The target is the cytochrome c-type biogenesis protein H Ig-like domain-containing protein from Burkholderiales.

Target sequence: MARELQGALVEARERAGQPTQPAATEPSTGTAANGAGSSIQGRVTLADKVKALASPEDTVFVFARPMQGSKAPLAVLRKQVKDLPFDFMLDDSLAMSPAMSLSTAHEVQVGARISKSGNPMPQPGDLQGLTATVTVGAKDVRVEIGETVR

Starting minibinder sequence: SDEAVAAYIPKTMLSFDGDTKKAKEFYKIMKKLIKNNKSVSSASRRRRLKKLDVIYIIVMMLFWEMQN

The two are predicted to dock like this:
């Protein structure tokens, strides 16, 4: 736990110290032997039983985290309830760092959460769906938002 | 938007009960990142803001895991 947060703080600190360096140009993809296999594609849906609890402007977070070890998300993206249902792709462009990315994992849990507050931390009353184990590279992952967060 | 992200960070940092020292350190880092983005070109700014949003979301989710 503390090691993961320490690593996250170091990465954020490095970003803060580099105001205009063009590190956005991707290096050769040949270094990552399976760059195309380091993604997850799927679709997020909203269950009818909770549809009335969601407002169109509410935030939807989509995330993948390792099944074992670190709890740190390996990729995240932000959408809105009005975009539902939507297709998504999680890949290393949505990672905090190369060391904390889908390329470093084999099995993950994918989740989607509707946030009333926009807060990335789960809040009581948020709506969520979590998958069982997903292999990195999966292309038809279905995430149904149907549970209320306590 | 970068203003929405900046306004949101202070409120969520003040709500942490656990390690307030680390929460304050994270707040300072995010504030500097947002400040640096205001001085860059439009295209580079958008790419950096997207990466900042990803970092922000991940770190906030980690703070949740540390409390639970």
């Amino acid at each position: 736990m503390a090691r993961e947060l320490q690593g996250a703080l170091v990465e954020a600190r490095e970003r803060a110290g580099q105001p205009t360096q063009p590190a956005a140009t991707e290096p050769s993809t040949g270094t990552a032997a399976n760059g195309a296999g380091s993604s997850i594609q799927g679709r997020v849906t909203l269950a009818d039983k909770v549809k009335a609890l969601a407002s169109p402007e509410d935030t939807v977070f989509v995330f993948a985290r390792p099944m074992q070890g670190s709890k740190a998300p390996l990729a995240v993206l932000r959408k809105q309830v009005k975009d539902l249902p939507f297709d998504f792709m999680l890949d290393d462009s949505l990672a905090m760092s190369p060391a904390m990315s889908l390329s470093t994992a084999h099995e993950v849990q994918v989740g989607a959460r509707i946030s009333k507050s926009g807060n990335p931390m789960p809040q009581p009353g948020d709506l969520q769906g979590l998958t069982a184990t997903v292999t990195v590279g999966a292309k038809d992952v279905r995430v149904e938002i149907g549970e209320t967060v306590r | 938007s970068d203003e929405a992200v900046a306004a949101y960070i202070p409120k969520t940092m003040l709500s942490f009960d656990g390690d307030t020292k680390k929460a304050k350190e994270f707040y300072k880092i995010m504030k500097k990142l947002i400040k640096n983005n205001k001085s860059v070109s439009s295209a580079s700014r958008r790419r950096r803001l997207k990466k900042l949003d990803v970092i922000y979301i991940i770190v906030m989710m980690l703070f949740w895991e540390m409390q639970n």

All structures and binding outcomes here are computed predictions, not laboratory measurements.

The first design mutates binder leucine 33 to isoleucine, aspartate 53 to serine and leucine 62 to valine. At the start, Leu33 rests on target Ala16, Asp53 forms a salt bridge with target Arg78, and Leu62 meets target Ala72. The design ranks worse, so the starting sequence remains the running best. No reliable binding pose emerges. Serine cannot supply the charge for the bridge, a plausible cost, though either leucine mutation could contribute.

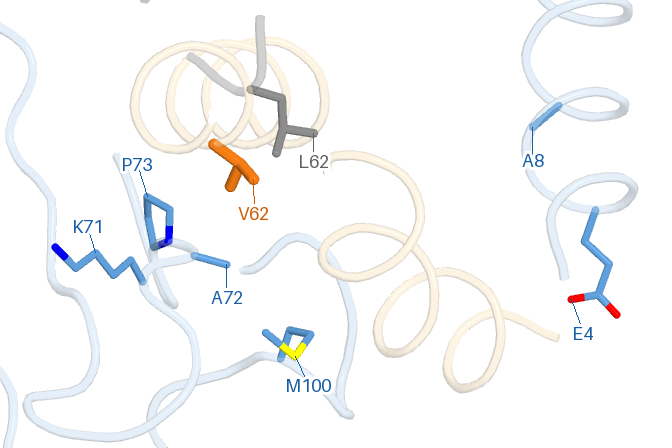
Leucine 62 to valine, old side chain gray and new orange, with target residues including Lys71, Ala72 and Pro73 in blue. These views use one predicted model apiece and draw its polar contacts as dashes; the discussion ignores those that don't recur across predictions.

The next design changes arginine 47 to lysine, at a position with no lasting target contact, and aspartate 53 to glutamate, opposite target Arg78. Predicted binding is reduced. Lys47 stays free, while Glu53 keeps the salt bridge and lies against Arg78 in a shifted pose. The longer acid may fit less well, which would mean that charge alone is not enough here.

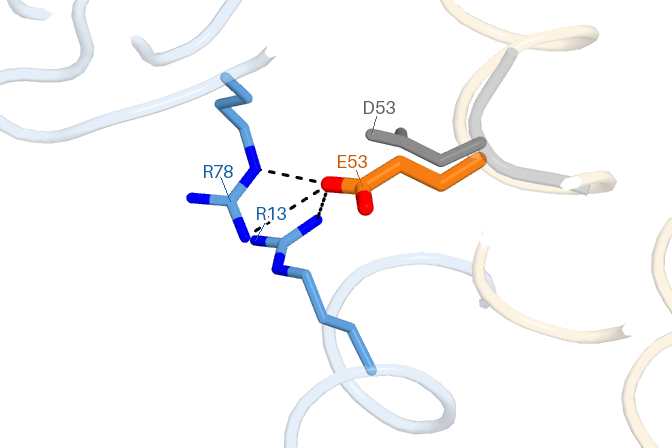
Aspartate 53 to glutamate, with target Arg13 and Arg78 and the old binder laid onto the new pose.

Aspartate 53 to leucine comes with phenylalanine 63 to alanine, replacing the binder's partners for target Arg78 and Leu5 respectively. The result is a large predicted loss, and the binder cannot be placed with confidence. Removing a charge pair and an aromatic contact together probably weakens the hold of the binder's third helix, which carries both.

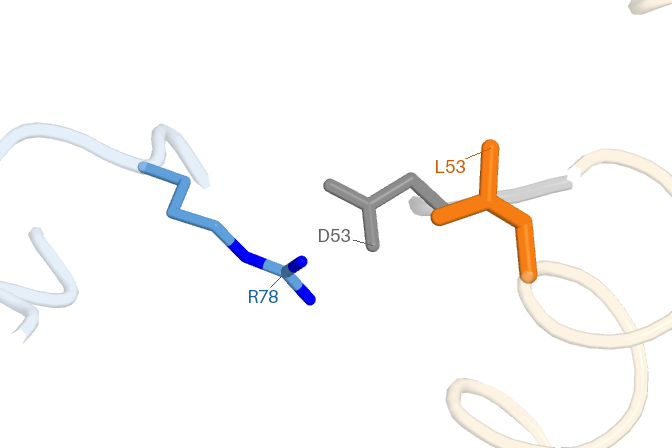
Aspartate 53 to leucine, with target Arg78.

Another design combines aspartate 53 to glutamate with glutamate 65 to lysine. Binder Asp53 pairs with target Arg78, while binder Glu65 bridges to target Arg65 and leans on target Lys71. This design ranks far worse and yields no dependable pose. Altering both salt bridges at once may unseat the third helix, but each mutation's share is unclear.

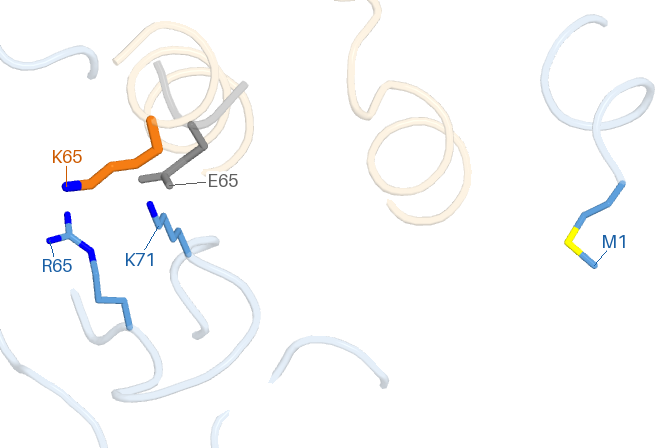
Glutamate 65 to lysine, with target Met1, Arg65 and Lys71.

Serine 1 to asparagine, tyrosine 8 to phenylalanine and isoleucine 55 to methionine are tried together. Of the old residues, only Ile55 has a steady partner, target Met96. The predicted gain is large, and all three mutations enter the running best. The pose shifts, and Phe8, on the binder's first helix, settles against Glu11, Ala12 and Arg15 of a target helix. Met55 stays on Met96, and Asn1 grazes target Arg15 and Thr20. Binder Pro10, Thr20 and Lys22 also pick up target Met96, Met121 and Met1 respectively. Without its hydroxyl, the ring at position 8 may be easier to bury against alanine and the carbon stems of the charged side chains, although this design does not isolate that effect.

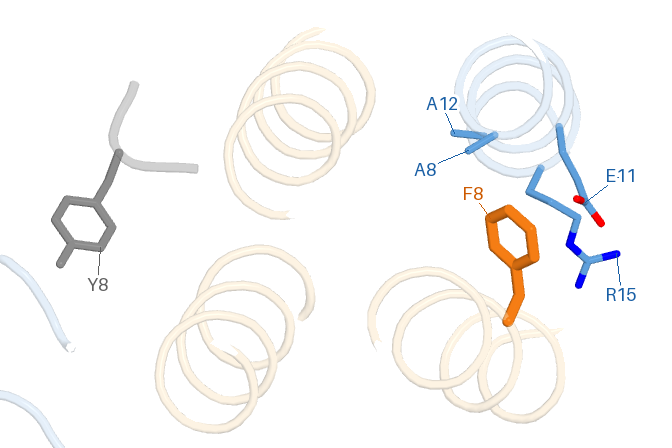
Tyrosine 8 to phenylalanine, with target Glu11, Ala12 and Arg15 and the old binder laid onto the new pose.

On this new background come asparagine 1 to glutamine and isoleucine 29 to tyrosine. Asn1 only brushes target Arg15 and Thr20, and Ile29 sits on target Leu9. Predicted binding is essentially unchanged, and neither mutation is kept. Gln1 skims target Pro19, while Tyr29 holds Leu9 and adds target Ala12. There seems to be room for a ring at position 29, with no evident reward.

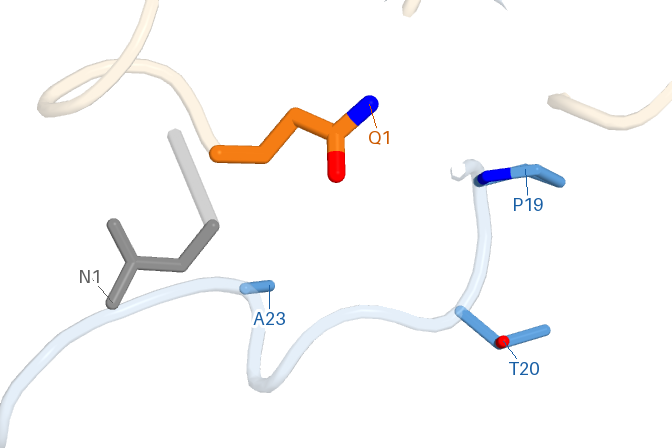
Asparagine 1 to glutamine, with target Pro19, Thr20 and Ala23.

The following design carries lysine 22 to glutamate, serine 39 to tryptophan and arginine 48 to methionine. Lys22 touches target Met1 and forms a salt bridge with target Glu4, Ser39 just reaches target Pro19, and Arg48 has no stable partner. The design is expected to be a weaker binder. Glu22 contacts target Met1 and Leu5 without the bridge, Trp39 lies on Pro19, and Met48 stays free. Reversing the charge near Glu4 probably costs more than the added packing returns.

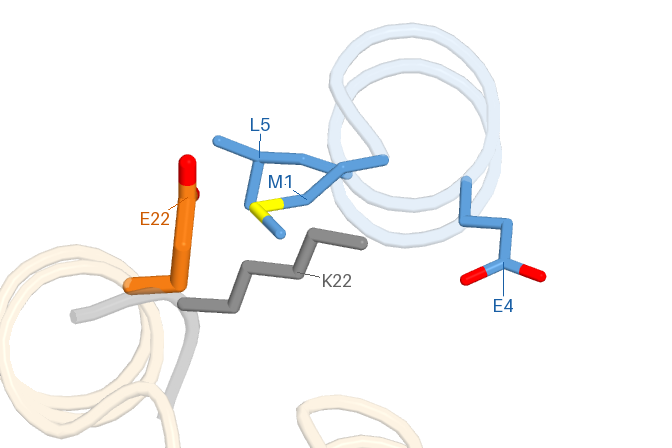
Lysine 22 to glutamate, with target Met1, Glu4 and Leu5.

Arginine 48 to phenylalanine is paired with lysine 51 to leucine. Arg48 makes no lasting contact, whereas Lys51 donates a hydrogen bond to the backbone of target Ala95. Predicted binding is much weaker. Phe48 finds no partner, and Leu51 only grazes target Met96. The pose moves, separating binder Phe8, Lys22 and Phe26 from target Glu11, Glu4 and Ala8 respectively. The missing hydrogen bond is a likely cost, though Phe48 may contribute.

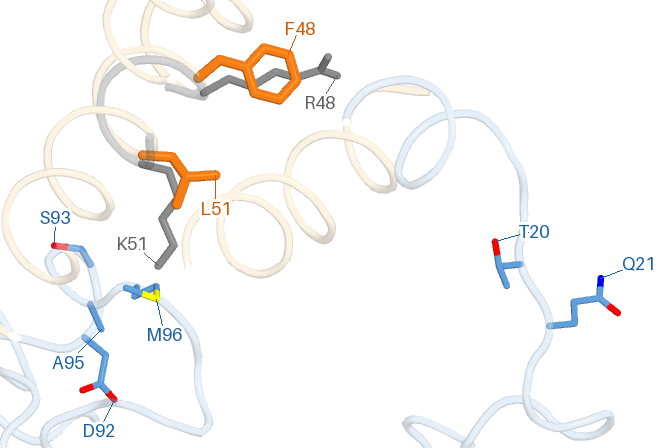
Lysine 51 to leucine and arginine 48 to phenylalanine, with target Ser93, Ala95 and Met96.

Glutamate 25 to lysine and phenylalanine 26 to tryptophan, both on the second helix, accompany aspartate 53 to histidine. Glu25 lies against target Leu5, Phe26 covers target Ala8 and Ala12, and Asp53 pairs with target Arg78. The design ranks far worse, with no trustworthy pose. Mostly neutral histidine is unlikely to replace the salt bridge, and tryptophan may also crowd the target helix.

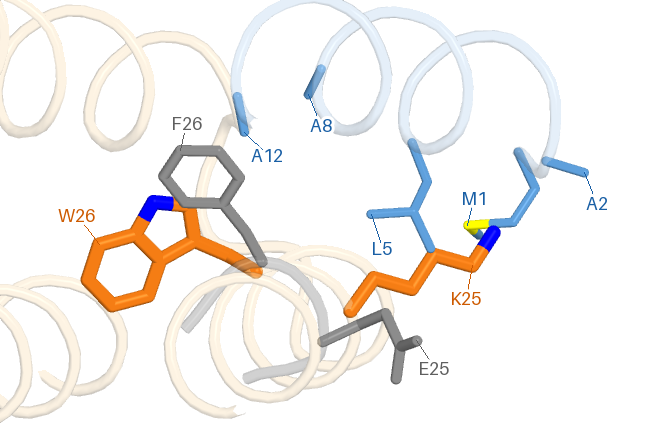
Phenylalanine 26 to tryptophan and glutamate 25 to lysine, laid onto the earlier design's pose, with target Leu5, Ala8 and Ala12.

Glycine 18 to asparagine is tried with leucine 33 to glutamate. Gly18 sits in a loop without a regular target partner, and Leu33 now rests on target Arg13. Predicted binding is weaker. Asn18 stays free, Glu33 adds a salt bridge to its contact with Arg13, and binder Val5 and Thr12 reach target Ala16 and Ala8 respectively. These contacts do not explain the loss; perhaps the loop needs glycine's flexibility.

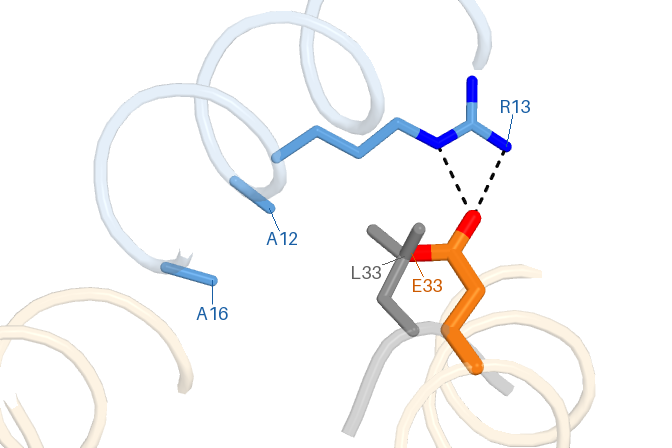
Leucine 33 to glutamate, with target Ala12, Arg13 and Ala16.

Next are aspartate 2 to glutamine, arginine 47 to phenylalanine and lysine 51 to tryptophan. Among the old residues only Lys51 steadily engages the target, through the Ala95 backbone. The outcome is a predicted loss. Gln2 and Phe47 remain unengaged, and Trp51 lightly touches target Ala95 and Met96. As with leucine, a hydrophobic side chain appears to be a poor substitute for the lysine's amino group.

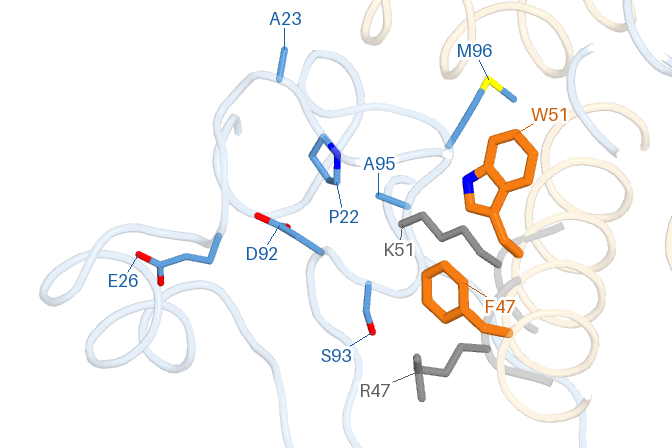
Lysine 51 to tryptophan and arginine 47 to phenylalanine, with target Ser93, Ala95 and Met96.

In the first helix, alanine 7 to lysine joins proline 10 to alanine. Ala7 has no lasting partner, and Pro10 touches target Met96. Predicted binding is improved, and both mutations pass into the running best. Lys7 stays free and Ala10 keeps Met96, while binder Leu14 gains target Met100 and binder Thr20 leaves target Met121. Alanine restores a backbone hydrogen-bond donor that proline lacks and may steady the helix, though Lys7 could also help.

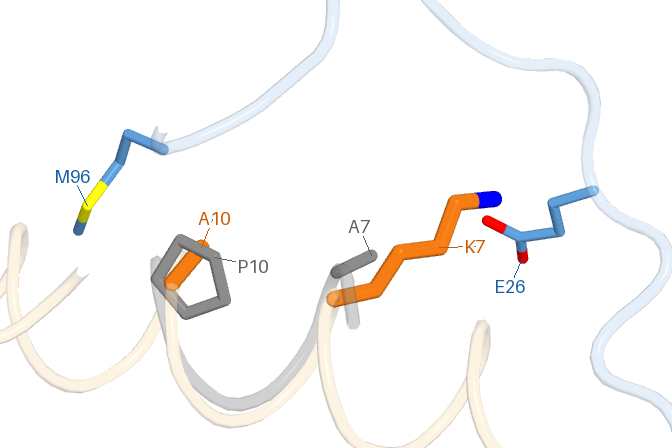
Proline 10 to alanine and alanine 7 to lysine, with target Glu26 and Met96.

The third helix then takes valine 54 to methionine, methionine 61 to glutamate and tryptophan 64 to methionine. Val54 meets target Leu94 and Ala95, Met61 nestles among target Phe61, Phe63, Pro73 and Pro120, and Trp64 covers target Met121 and Pro122. A large predicted loss follows, and no convincing pose is found. Burying a charge among phenylalanines and prolines is a likely cause, but the size changes at 54 and 64 may add to it.

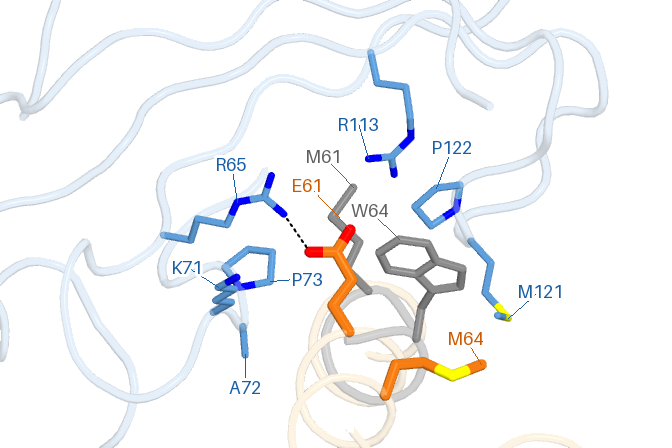
Methionine 61 to glutamate and tryptophan 64 to methionine, with target Pro73, Met121 and Pro122.

Phenylalanine 8 to tyrosine and alanine 10 to proline bring back two starting residues. Phe8 lies on target Glu11, Ala12 and Arg15, and Ala10 on target Met96. This design is expected to be a much weaker binder. In a shifted pose neither new residue holds the target, and binder Leu14, Phe16 and Met30 lose target Met96, Leu5 and Ala12 respectively. Since an earlier running best accommodates Pro10 alongside Phe8, the tyrosine hydroxyl probably accounts for much of the loss.

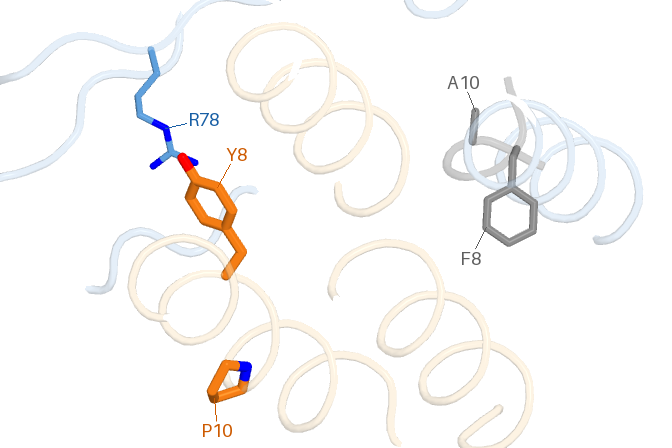
Phenylalanine 8 to tyrosine and alanine 10 to proline, with target Arg78 and the old binder laid onto the new pose.

Isoleucine 57 to threonine comes with glutamate 65 to arginine. Ile57 contacts target Phe61, Val76, Arg78 and Pro120, and Glu65 bridges to target Arg65 beside target Lys71. The design ranks about the same and is not adopted. Thr57, branched like isoleucine, keeps all its partners except Arg78. The binder's new arginine lies against target Arg65 and Lys71 despite the like charges. This salt bridge therefore seems dispensable, and repulsion alone is a doubtful explanation for the earlier result with lysine here.

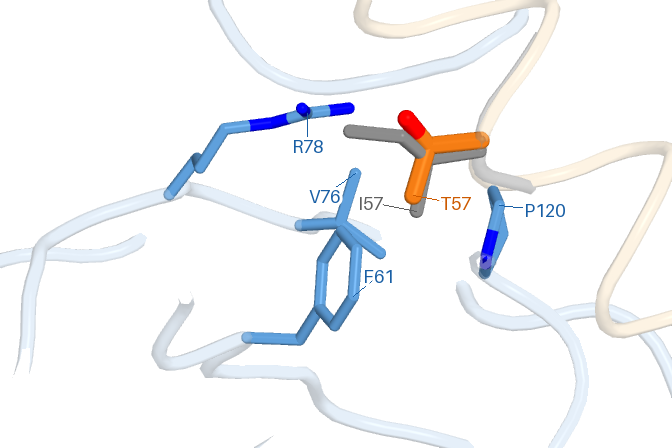
Isoleucine 57 to threonine, with target Phe61, Val76, Arg78 and Pro120.

Leucine 33 to glutamate returns, now with asparagine 37 to aspartate. In the running best, Leu33 touches target Ala12, Arg13 and Ala16, and Asn37 hydrogen-bonds from a loop to the Ala16 backbone. Predicted binding is about level, and the running best stands. Glu33 meets target Leu9 and bridges to Arg13, while Asp37 disengages. The new bridge may offset the lost contacts. The result also hints that Asn18 underlies the earlier loss with Glu33, although the backgrounds differ.

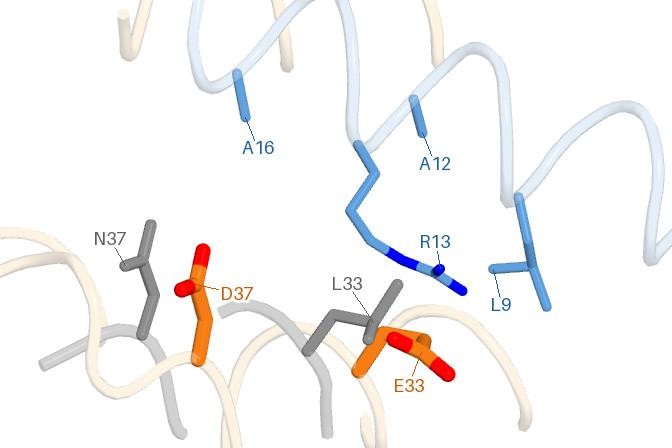
Leucine 33 to glutamate and asparagine 37 to aspartate, with target Leu9, Ala12, Arg13 and Ala16.

Another design mutates phenylalanine 8 to arginine, phenylalanine 26 to asparagine and asparagine 37 to tyrosine. Phe8 covers target Glu11, Ala12 and Arg15, Phe26 sits on target Ala8, and Asn37 bonds to the backbone of target Ala16. Predicted binding is greatly reduced. The binder shifts, leaving Arg8 just within reach of target Glu4 and Tyr37 against Ala16, while Asn26 touches target Met96 and hydrogen-bonds to target Ser97. Binder Ala10 and Leu14 come off Met96. Polar side chains probably cannot replace the two rings over the target's alanines.

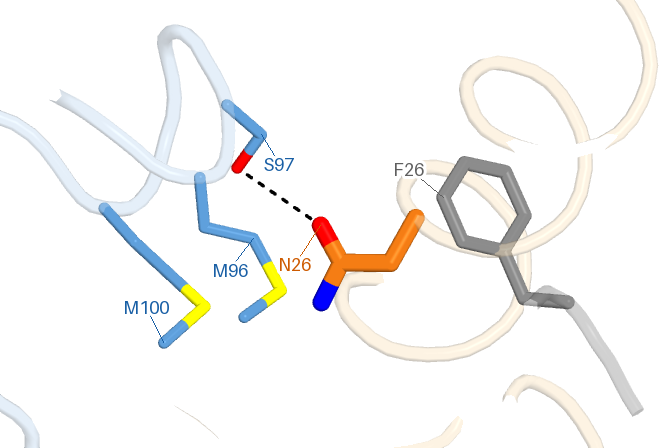
Phenylalanine 26 to asparagine, with target Met96, Ser97 and Met100 and the old binder laid onto the new pose.

Alanine 4 to glutamate, isoleucine 29 to lysine and tryptophan 64 to tyrosine follow. Ala4 hydrogen-bonds through its backbone to target Arg15, Ile29 rests on target Leu9, and Trp64 on target Met121 and Pro122. There is no clear predicted gain or loss, and nothing is carried forward. Glu4 loses its partner and Lys29 merely brushes target Leu5, but Tyr64 keeps both contacts. Binder Met30 takes up Leu9, which may compensate.

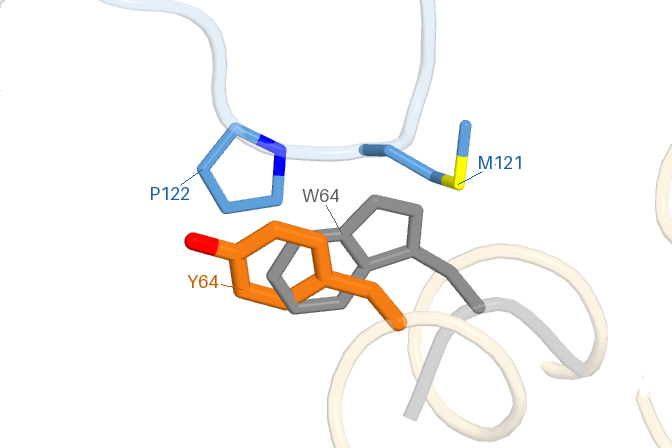
Tryptophan 64 to tyrosine, with target Met121 and Pro122.

Methionine 55 to isoleucine is combined with tryptophan 64 to tyrosine. Met55 lies on target Met96, and Trp64 on target Met121 and Pro122. Predicted binding is effectively unchanged, so neither is kept. Both new residues retain those partners, suggesting that similar side chains are interchangeable here and that Met55 contributes little to the large gain it arrives with.

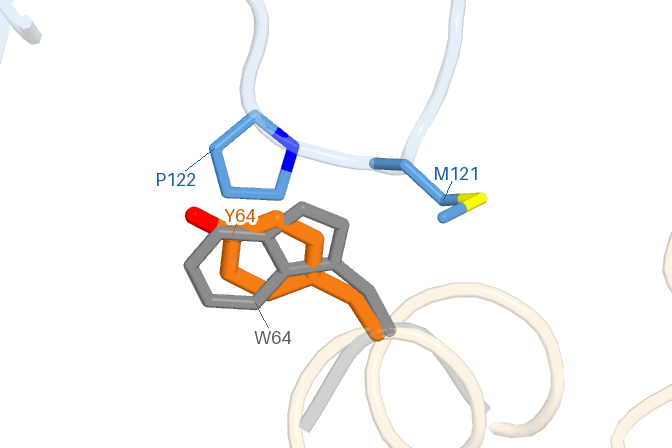
Tryptophan 64 to tyrosine, beside target Met121 and Pro122.

The best design overall carries serine 1 to asparagine, alanine 7 to lysine, tyrosine 8 to phenylalanine, proline 10 to alanine and isoleucine 55 to methionine. It ranks far better than the start, and its interface is predicted with confidence.

Final minibinder sequence: NDEAVAKFIAKTMLSFDGDTKKAKEFYKIMKKLIKNNKSVSSASRRRRLKKLDVMYIIVMMLFWEMQN

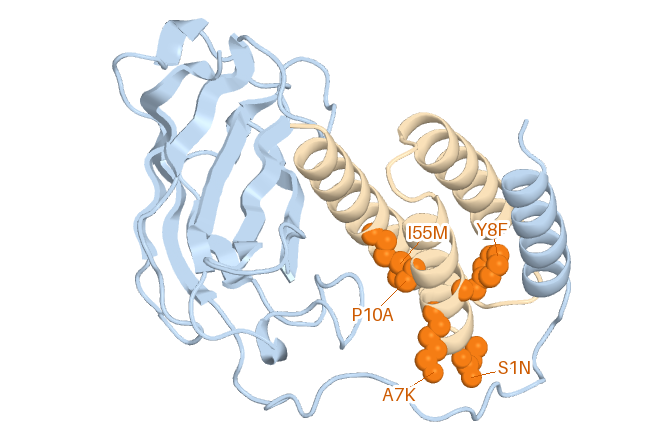
The final complex, target pale blue and binder pale orange, with side chains that differ from the start as orange spheres.

The predictions favor a binder that covers two target surfaces. Along the target helix from Glu4 to Ala16, they favor phenylalanines at binder positions 8 and 26 and a lysine at 22 to pair with Glu4. On the target's strands and neighboring loops, they favor a third helix with Asp53 against target Arg78, Lys51 bonding to the backbone of target Ala95, and a nonpolar face that includes Val54, Ile58, Met61 and an aromatic ring at 64. Alanine appears preferable to proline at binder position 10, beside target Met96. Binder positions 29, 33, 55, 57 and 65 look more permissive.

Because every design combines mutations, these preferences are inferences. With that limit, the predictions argue against replacing binder Asp53, even with glutamate, and against tyrosine or arginine at 8, an acid at 22 or 61, tryptophan or asparagine at 26, and a hydrophobic side chain at 51.